The starting design is an 84-residue minibinder that lays its first helix across a helical face of its target, nicotinamide-nucleotide amidase from Micrococcales.

Target sequence: MVDFALDWTVDQCLDALVEAVRSSGCSIATAESLTGGQLAAALSSAAAASDWYKGGIVAYQSDVKHGLLSTPAGPVVTAETASAMAVSVAHLLGARFSLGVTGVGGPDPQDGVSPGTVFVATFEDGKTAEVTRHNFSGQPLEILQQTVCASLRQITRRIKSGDP

Starting binder: DEERRLFARALIYADVIVFKIAEYLAKAFGDDNELVKVKIKLEPKEDEDGNKYFVFKAKFEFANGTTVEVEIEITEDDIEEFFQ

Modelled complex:
Amino acid sequence: MVDFALDWTVDQCLDALVEAVRSSGCSIATAESLTGGQLAAALSSAAAASDWYKGGIVAYQSDVKHGLLSTPAGPVVTAETASAMAVSVAHLLGARFSLGVTGVGGPDPQDGVSPGTVFVATFEDGKTAEVTRHNFSGQPLEILQQTVCASLRQITRRIKSGDP
Amino acid sequence: DEERRLFARALIYADVIVFKIAEYLAKAFGDDNELVKVKIKLEPKEDEDGNKYFVFKAKFEFANGTTVEVEIEITEDDIEEFFQ
Repeated sequence: MVDFALDWTVDQCLDALVEAVRSSGCSIATAESLTGGQLAAALSSAAAASDWYKGGIVAYQSDVKHGLLSTPAGPVVTAETASAMAVSVAHLLGARFSLGVTGVGGPDPQDGVSPGTVFVATFEDGKTAEVTRHNFSGQPLEILQQTVCASLRQITRRIKSGDP
Repeated sequence: DEERRLFARALIYADVIVFKIAEYLAKAFGDDNELVKVKIKLEPKEDEDGNKYFVFKAKFEFANGTTVEVEIEITEDDIEEFFQ
């Protein structure tokens, strides 16, 4: 039985995203929290990013999420928060597509939520947000890296597949 | 550059397939046997006539230790059709 230990690298995820953007002619904005700017850094490093990447918001603390990104009151590691982040950043930055990402990188839990719990939302302007829940394993840095890759893969699929 | 773009397109196609298979298997196995890991590999290949294609391999691991493995050939025509 062959073990396929390989997963997508960040570079492979970026190459795929660039190809999806190239074929669709779209724009992207991001709202991120636990990743602390790493998602924006990855996107801005991609080929021709100045043509399609609008920019991103790092909403690290809950009050920034509530005030700037209009997230629901209460705990912020939720599907509803990720969705609100994606919708808000798309409108604030004028992007056709957006990512909204919230979760727990660790090492400590947050609001009773264990490290590795991450919600990734994609949104296309004029449609509905789609949220995926992840339970990543590993140390905080590994959780953040997995979050960046998963986010890039999800928005790439959204752009290429379309959907309500 | 051309080869890199083809590989990037193949990755998009394979990832869409993986997501669909994962959804199907999750429904088939029900709520009490969650999908816990997916590993993928995409290998470029060439047939006897020199036509390029890819072999997509995926391994799905479930909470009870069950695994499902799939192997699919992805041709340039499959990719072109997906991208229009």

Along that helix, R4 forms a salt bridge with target D15, R5 and R9 with target E19, and the binder's own D15 with target R153 and R157. The binder's strands meet target F4, A5 and W8, while F82 and F83 on its second helix rest against target K160. All structures and binding changes here come from a computational model assessing predicted interfaces, not from measurement. Each step makes substitutions in the best binder so far, called the parent.

## Step 1

Q: Binder D15 pairs with target R153 and R157 and lies against W8, while K57 and, marginally, A58 on the second strand meet target F4. What do D15L, K57E and A58Y do?

A: They bring a large predicted loss, and the parent stays. The model cannot place the variant reliably. Leucine cannot balance the arginines' charge, a plausible cause, though the strand substitutions may contribute.

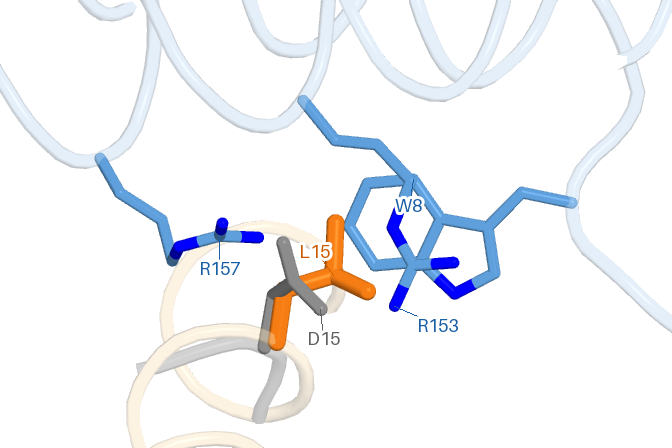
D15L, overlaid on the parent's pose near target W8, R153 and R157, with the old side chain gray, the new one orange and target residues blue. These views use one predicted model apiece and draw its polar contacts as dashes; only those that persist from model to model count as bonds in the text.

## Step 2

Q: Binder K41 contacts target F4, K59 grazes it, E69 has no stable partner, and F82 meets target K160. How do K41M, K59M, E69K and F82L fare?

A: The variant ranks level with the parent and is set aside. M41 turns to target M1, and L82 stays against target K160, adding a backbone hydrogen bond. An aromatic ring seems dispensable at position 82.

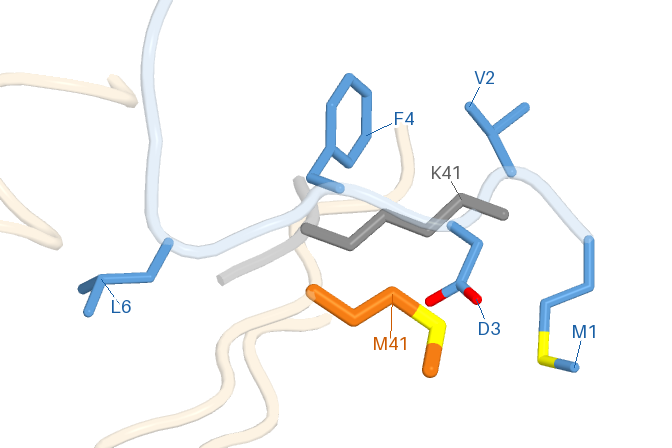
K41M beside target M1, V2, D3, F4 and L6.

## Step 3

Q: On the binder's first helix, V16 brushes target R157 and F19 leans on it. What follows from V16D and F19H?

A: The pair is expected to enhance affinity and is carried forward. The pose shifts, and H19 adds a hydrogen bond to target R157 while staying against it. D16 finds no lasting partner. A polar ring may suit arginine better, but neither substitution is tested alone.

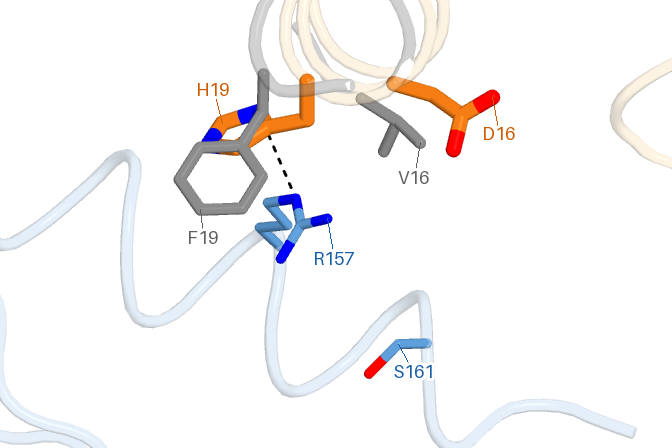
F19H and V16D near target R157 and S161.

## Step 4

Q: Binder L11 sits against target W8, Q12 and A16, while K37 on the first strand makes no regular contact. Do L11I and K37V matter?

A: Predicted binding is essentially unchanged, so the parent stays. I11 keeps the same neighbours, suggesting that either hydrophobic isomer fits, and V37 only skims target V2 and D3.

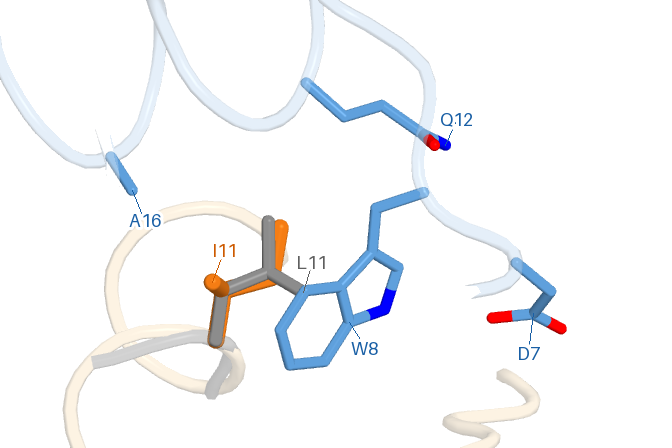
L11I among target W8, Q12 and A16.

## Step 5

Q: What if L11I, at that same patch, comes with F82R, which replaces a ring lying against target K160?

A: This variant ranks lower and is dropped. I11 again keeps its contacts, but R82 puts positive charge near target K160, and binder F83 loses that lysine. Since L11I appears tolerated in step 4, repulsion is the likelier cause.

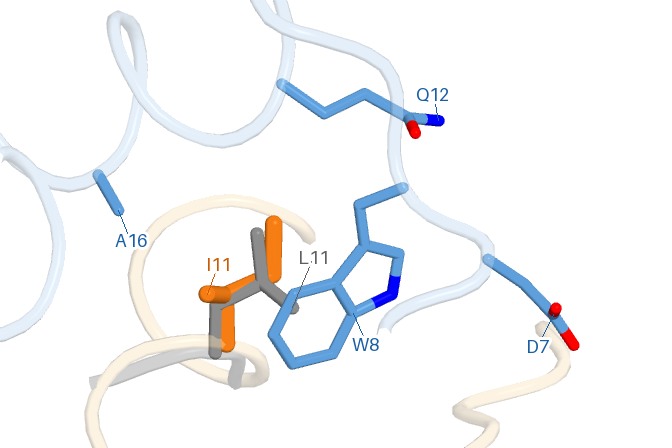
L11I with target D7, W8, Q12 and A16.

## Step 6

Q: Binder F7 touches target Q12 and binder D15 pairs with target R153, while K39 and K59 lack regular partners. What comes of F7M, D15S, K39M and K59N?

A: They are expected to hurt greatly and are discarded. No dependable pose emerges. Serine is polar but uncharged, so the missing salt bridge is a suspect, though not an isolated one.

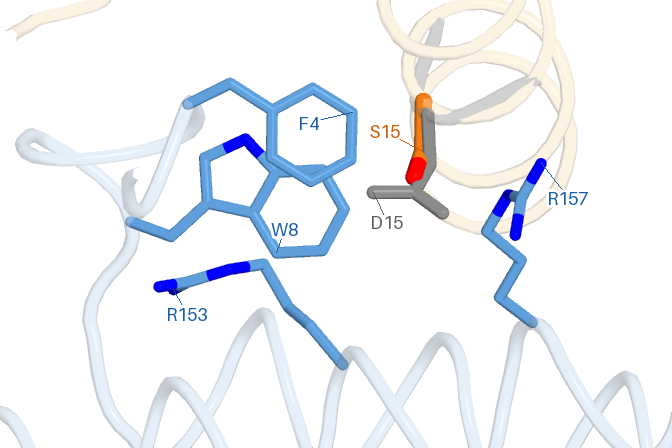
D15S near target F4, W8, R153 and R157.

## Step 7

Q: Binder R5 pairs with target E19 beside R22, V38 grazes target F4, and F82 and F83 contact target K160. Where do R5F, V38A, F82L and F83W lead?

A: To a large predicted loss, leaving the parent in place. A38 makes backbone hydrogen bonds with target D3 and A5, and W83 reaches target E19, S23 and K160. However, F5 cannot form the salt bridge, L82 leaves the target, and binder I12 loses some contacts. These losses may outweigh the additions.

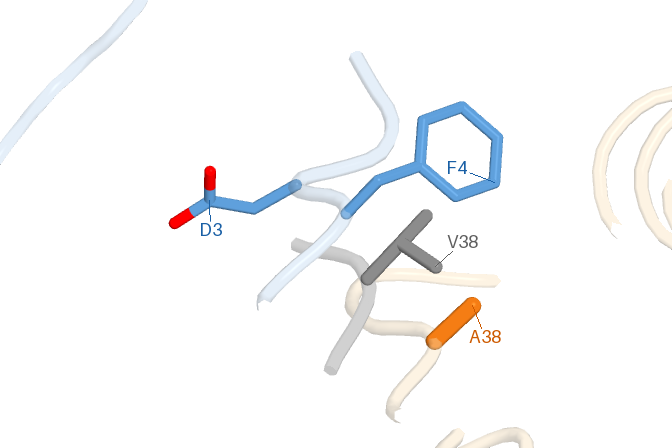
V38A beside target D3 and F4.

## Step 8

Q: Binder F7 meets target Q12, A8 meets target D15, and I12 spans target A16, E19, A20, T156 and K160. Binder E43 has no stable contact. How do F7Q, A8V, I12V and E43Q compare with the parent?

A: The variant is far less likely to bind, by the model, and is not kept. Its pose is too uncertain to explain why. Valine favors helices less than alanine does and might crowd position 8.

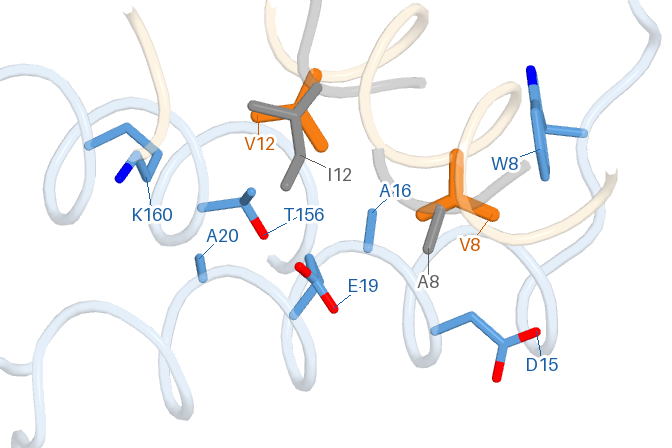
I12V and A8V facing target D15, A16, E19, A20, T156 and K160.

## Step 9

Q: On the binder's strands, V38 lightly touches target F4 and K59 has no regular partner. What about V38H and K59I?

A: The ranking holds steady, and the parent remains. H38 lies against target F4 and hydrogen-bonds to the backbone of target D3 and A5. New contacts need not bring a predicted gain.

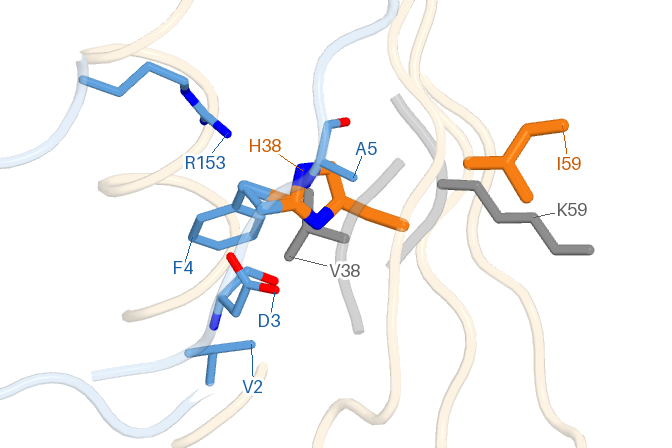
V38H and K59I with target D3, F4, A5 and R153.

## Step 10

Q: Binder A8 rests against target D15, and K39 holds no lasting contact. What is the effect of A8V and K39L?

A: They are expected to reduce affinity sharply and are dropped. V8 contacts target D15, A16 and E19, neighbouring helix contacts rearrange, and L39 merely brushes target A5. Together with step 8, this suggests that position 8 has little room.

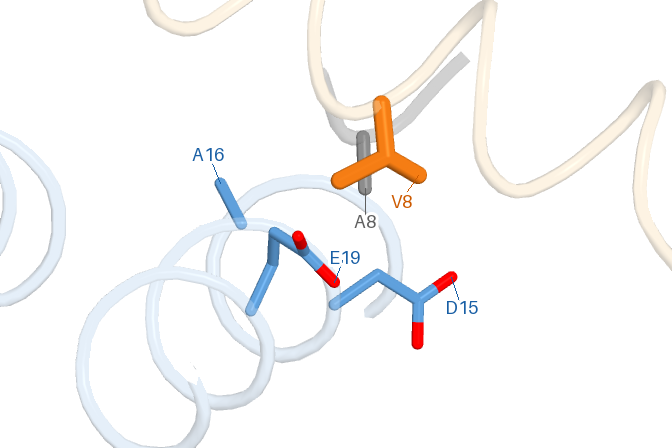
A8V against target D15, A16 and E19.

## Step 11

Q: In the binder's first helix, I12 spans target A16, E19, A20, T156 and K160, V18 grazes target R153, and I21 has no stable partner. How do I12A, V18I and I21L turn out?

A: There is no clear predicted change, so the parent stays. A12 only skims target A16 and T156, but I18 reaches target F4, and binder R5 and F83 settle against target E19. These additions may offset the smaller side chain.

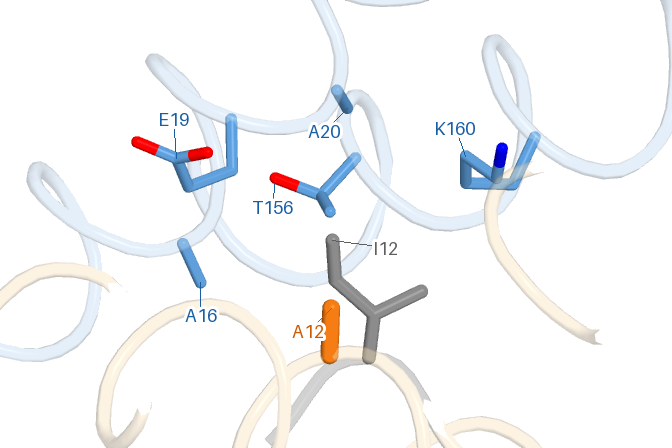
I12A opposite target A16, E19, A20, T156 and K160.

## Step 12

Q: Binder R5 and D15 pair with target E19 and R153 respectively, A8 touches target D15, and E43 lacks a partner. What happens with R5T, A8M, D15G and E43H?

A: The variant ranks far lower and is discarded. It has no trustworthy pose. Lost salt bridges, bulk at position 8 and a helix-loosening glycine could each contribute.

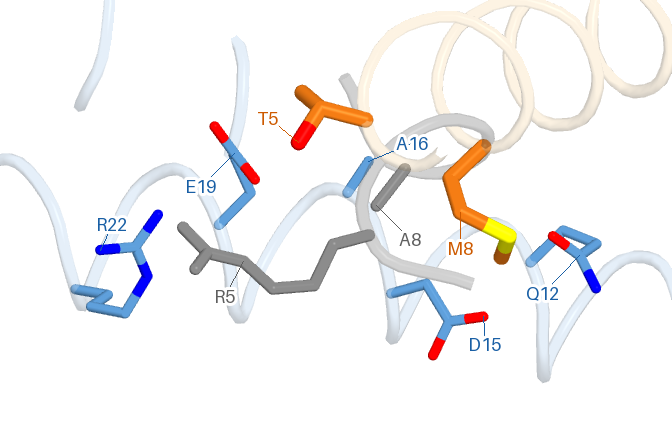
A8M and R5T near target D15, E19 and R22.

## Step 13

Q: Binder R9 forms a salt bridge with target E19, I12 covers the patch around target A16 and T156, and N64 and E76 make no regular contact. What do R9K, I12A, N64D and E76K bring?

A: A predicted gain, making this the new parent. K9 touches target E19 without the salt bridge, and A12 makes only light contact. As in step 11, binder R5 and F83 close onto target E19, perhaps because alanine leaves room. The contacts do not explain why this combination does better.

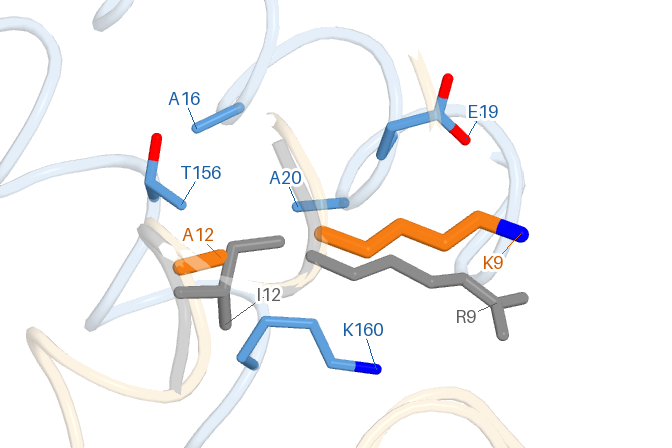
I12A and R9K with target A16, E19, A20, T156 and K160.

## Step 14

Q: On the binder's strands, I40 lies against target F4, while E46 and E61 have no stable partners. How does the model treat I40A, E46K and E61I?

A: They are expected to help, and all are carried forward. A40 just brushes target A5, L6 and D7. A smaller side chain may let the target's N-terminal segment settle closer, though the charge changes could also matter.

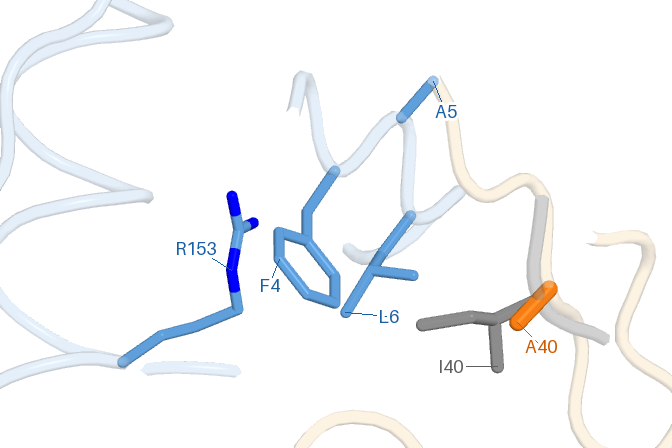
I40A near target F4, A5, L6 and R153.

## Step 15

Q: Binder R4 pairs with target D15, while F7, A14 and K39 graze target Q12, W8 and A5 respectively. What results from R4V, F7M, A14P and K39Y?

A: The predicted loss is large, and the parent stands. The model finds no convincing placement. Proline probably disrupts the first helix, and valine cannot form the salt bridge, but these effects are not separated.

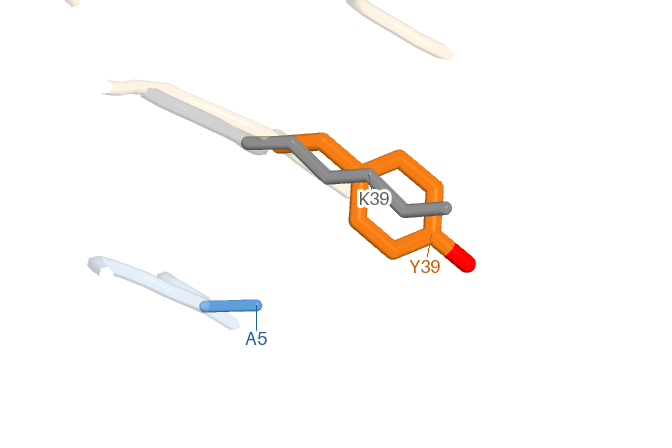
K39Y, overlaid on the parent's pose beside target A5.

## What the target wants

The best design comes from step 14 and ranks far higher than the start: DEERRLFAKALAYADDIVHKIAEYLAKAFGDDNELVKVKAKLEPKKDEDGNKYFVFKAKFIFADGTTVEVEIEITKDDIEEFFQ

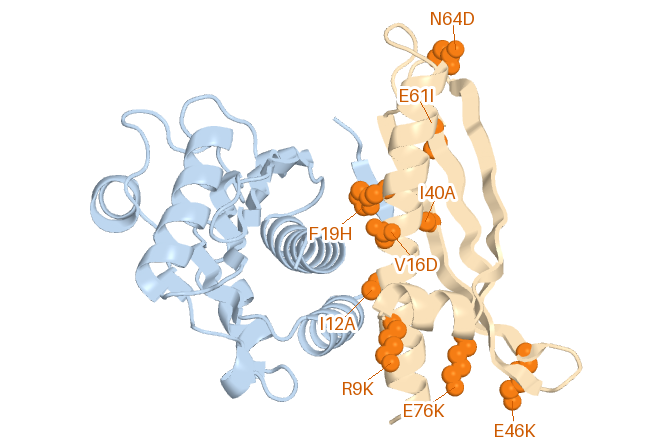
The final complex, with the target pale blue, the binder pale orange and side chains that differ from the start as orange spheres.

The predictions favor an intact first helix with matched charges: binder R4 and R5 facing target D15 and E19, and binder D15 and H19 offering an acid and a hydrogen-bonding ring to target R157. Between them, they favor alanine at position 8 and a hydrophobic residue at 11 against target W8, while position 12 can be small.

Around that helix, binder V18, H19, A22 and V38 gather about target F4, and the backbones of binder V36 and V38 pair with the target's N-terminal strand. At the binder's C-terminus, hydrophobic side chains at 82 and 83 suit the hydrocarbon stem of target K160.

Although the evidence comes from combined substitutions, the predictions argue against removing binder D15, R4 or R5, enlarging position 8, putting proline in the first helix, or placing positive charge at 82.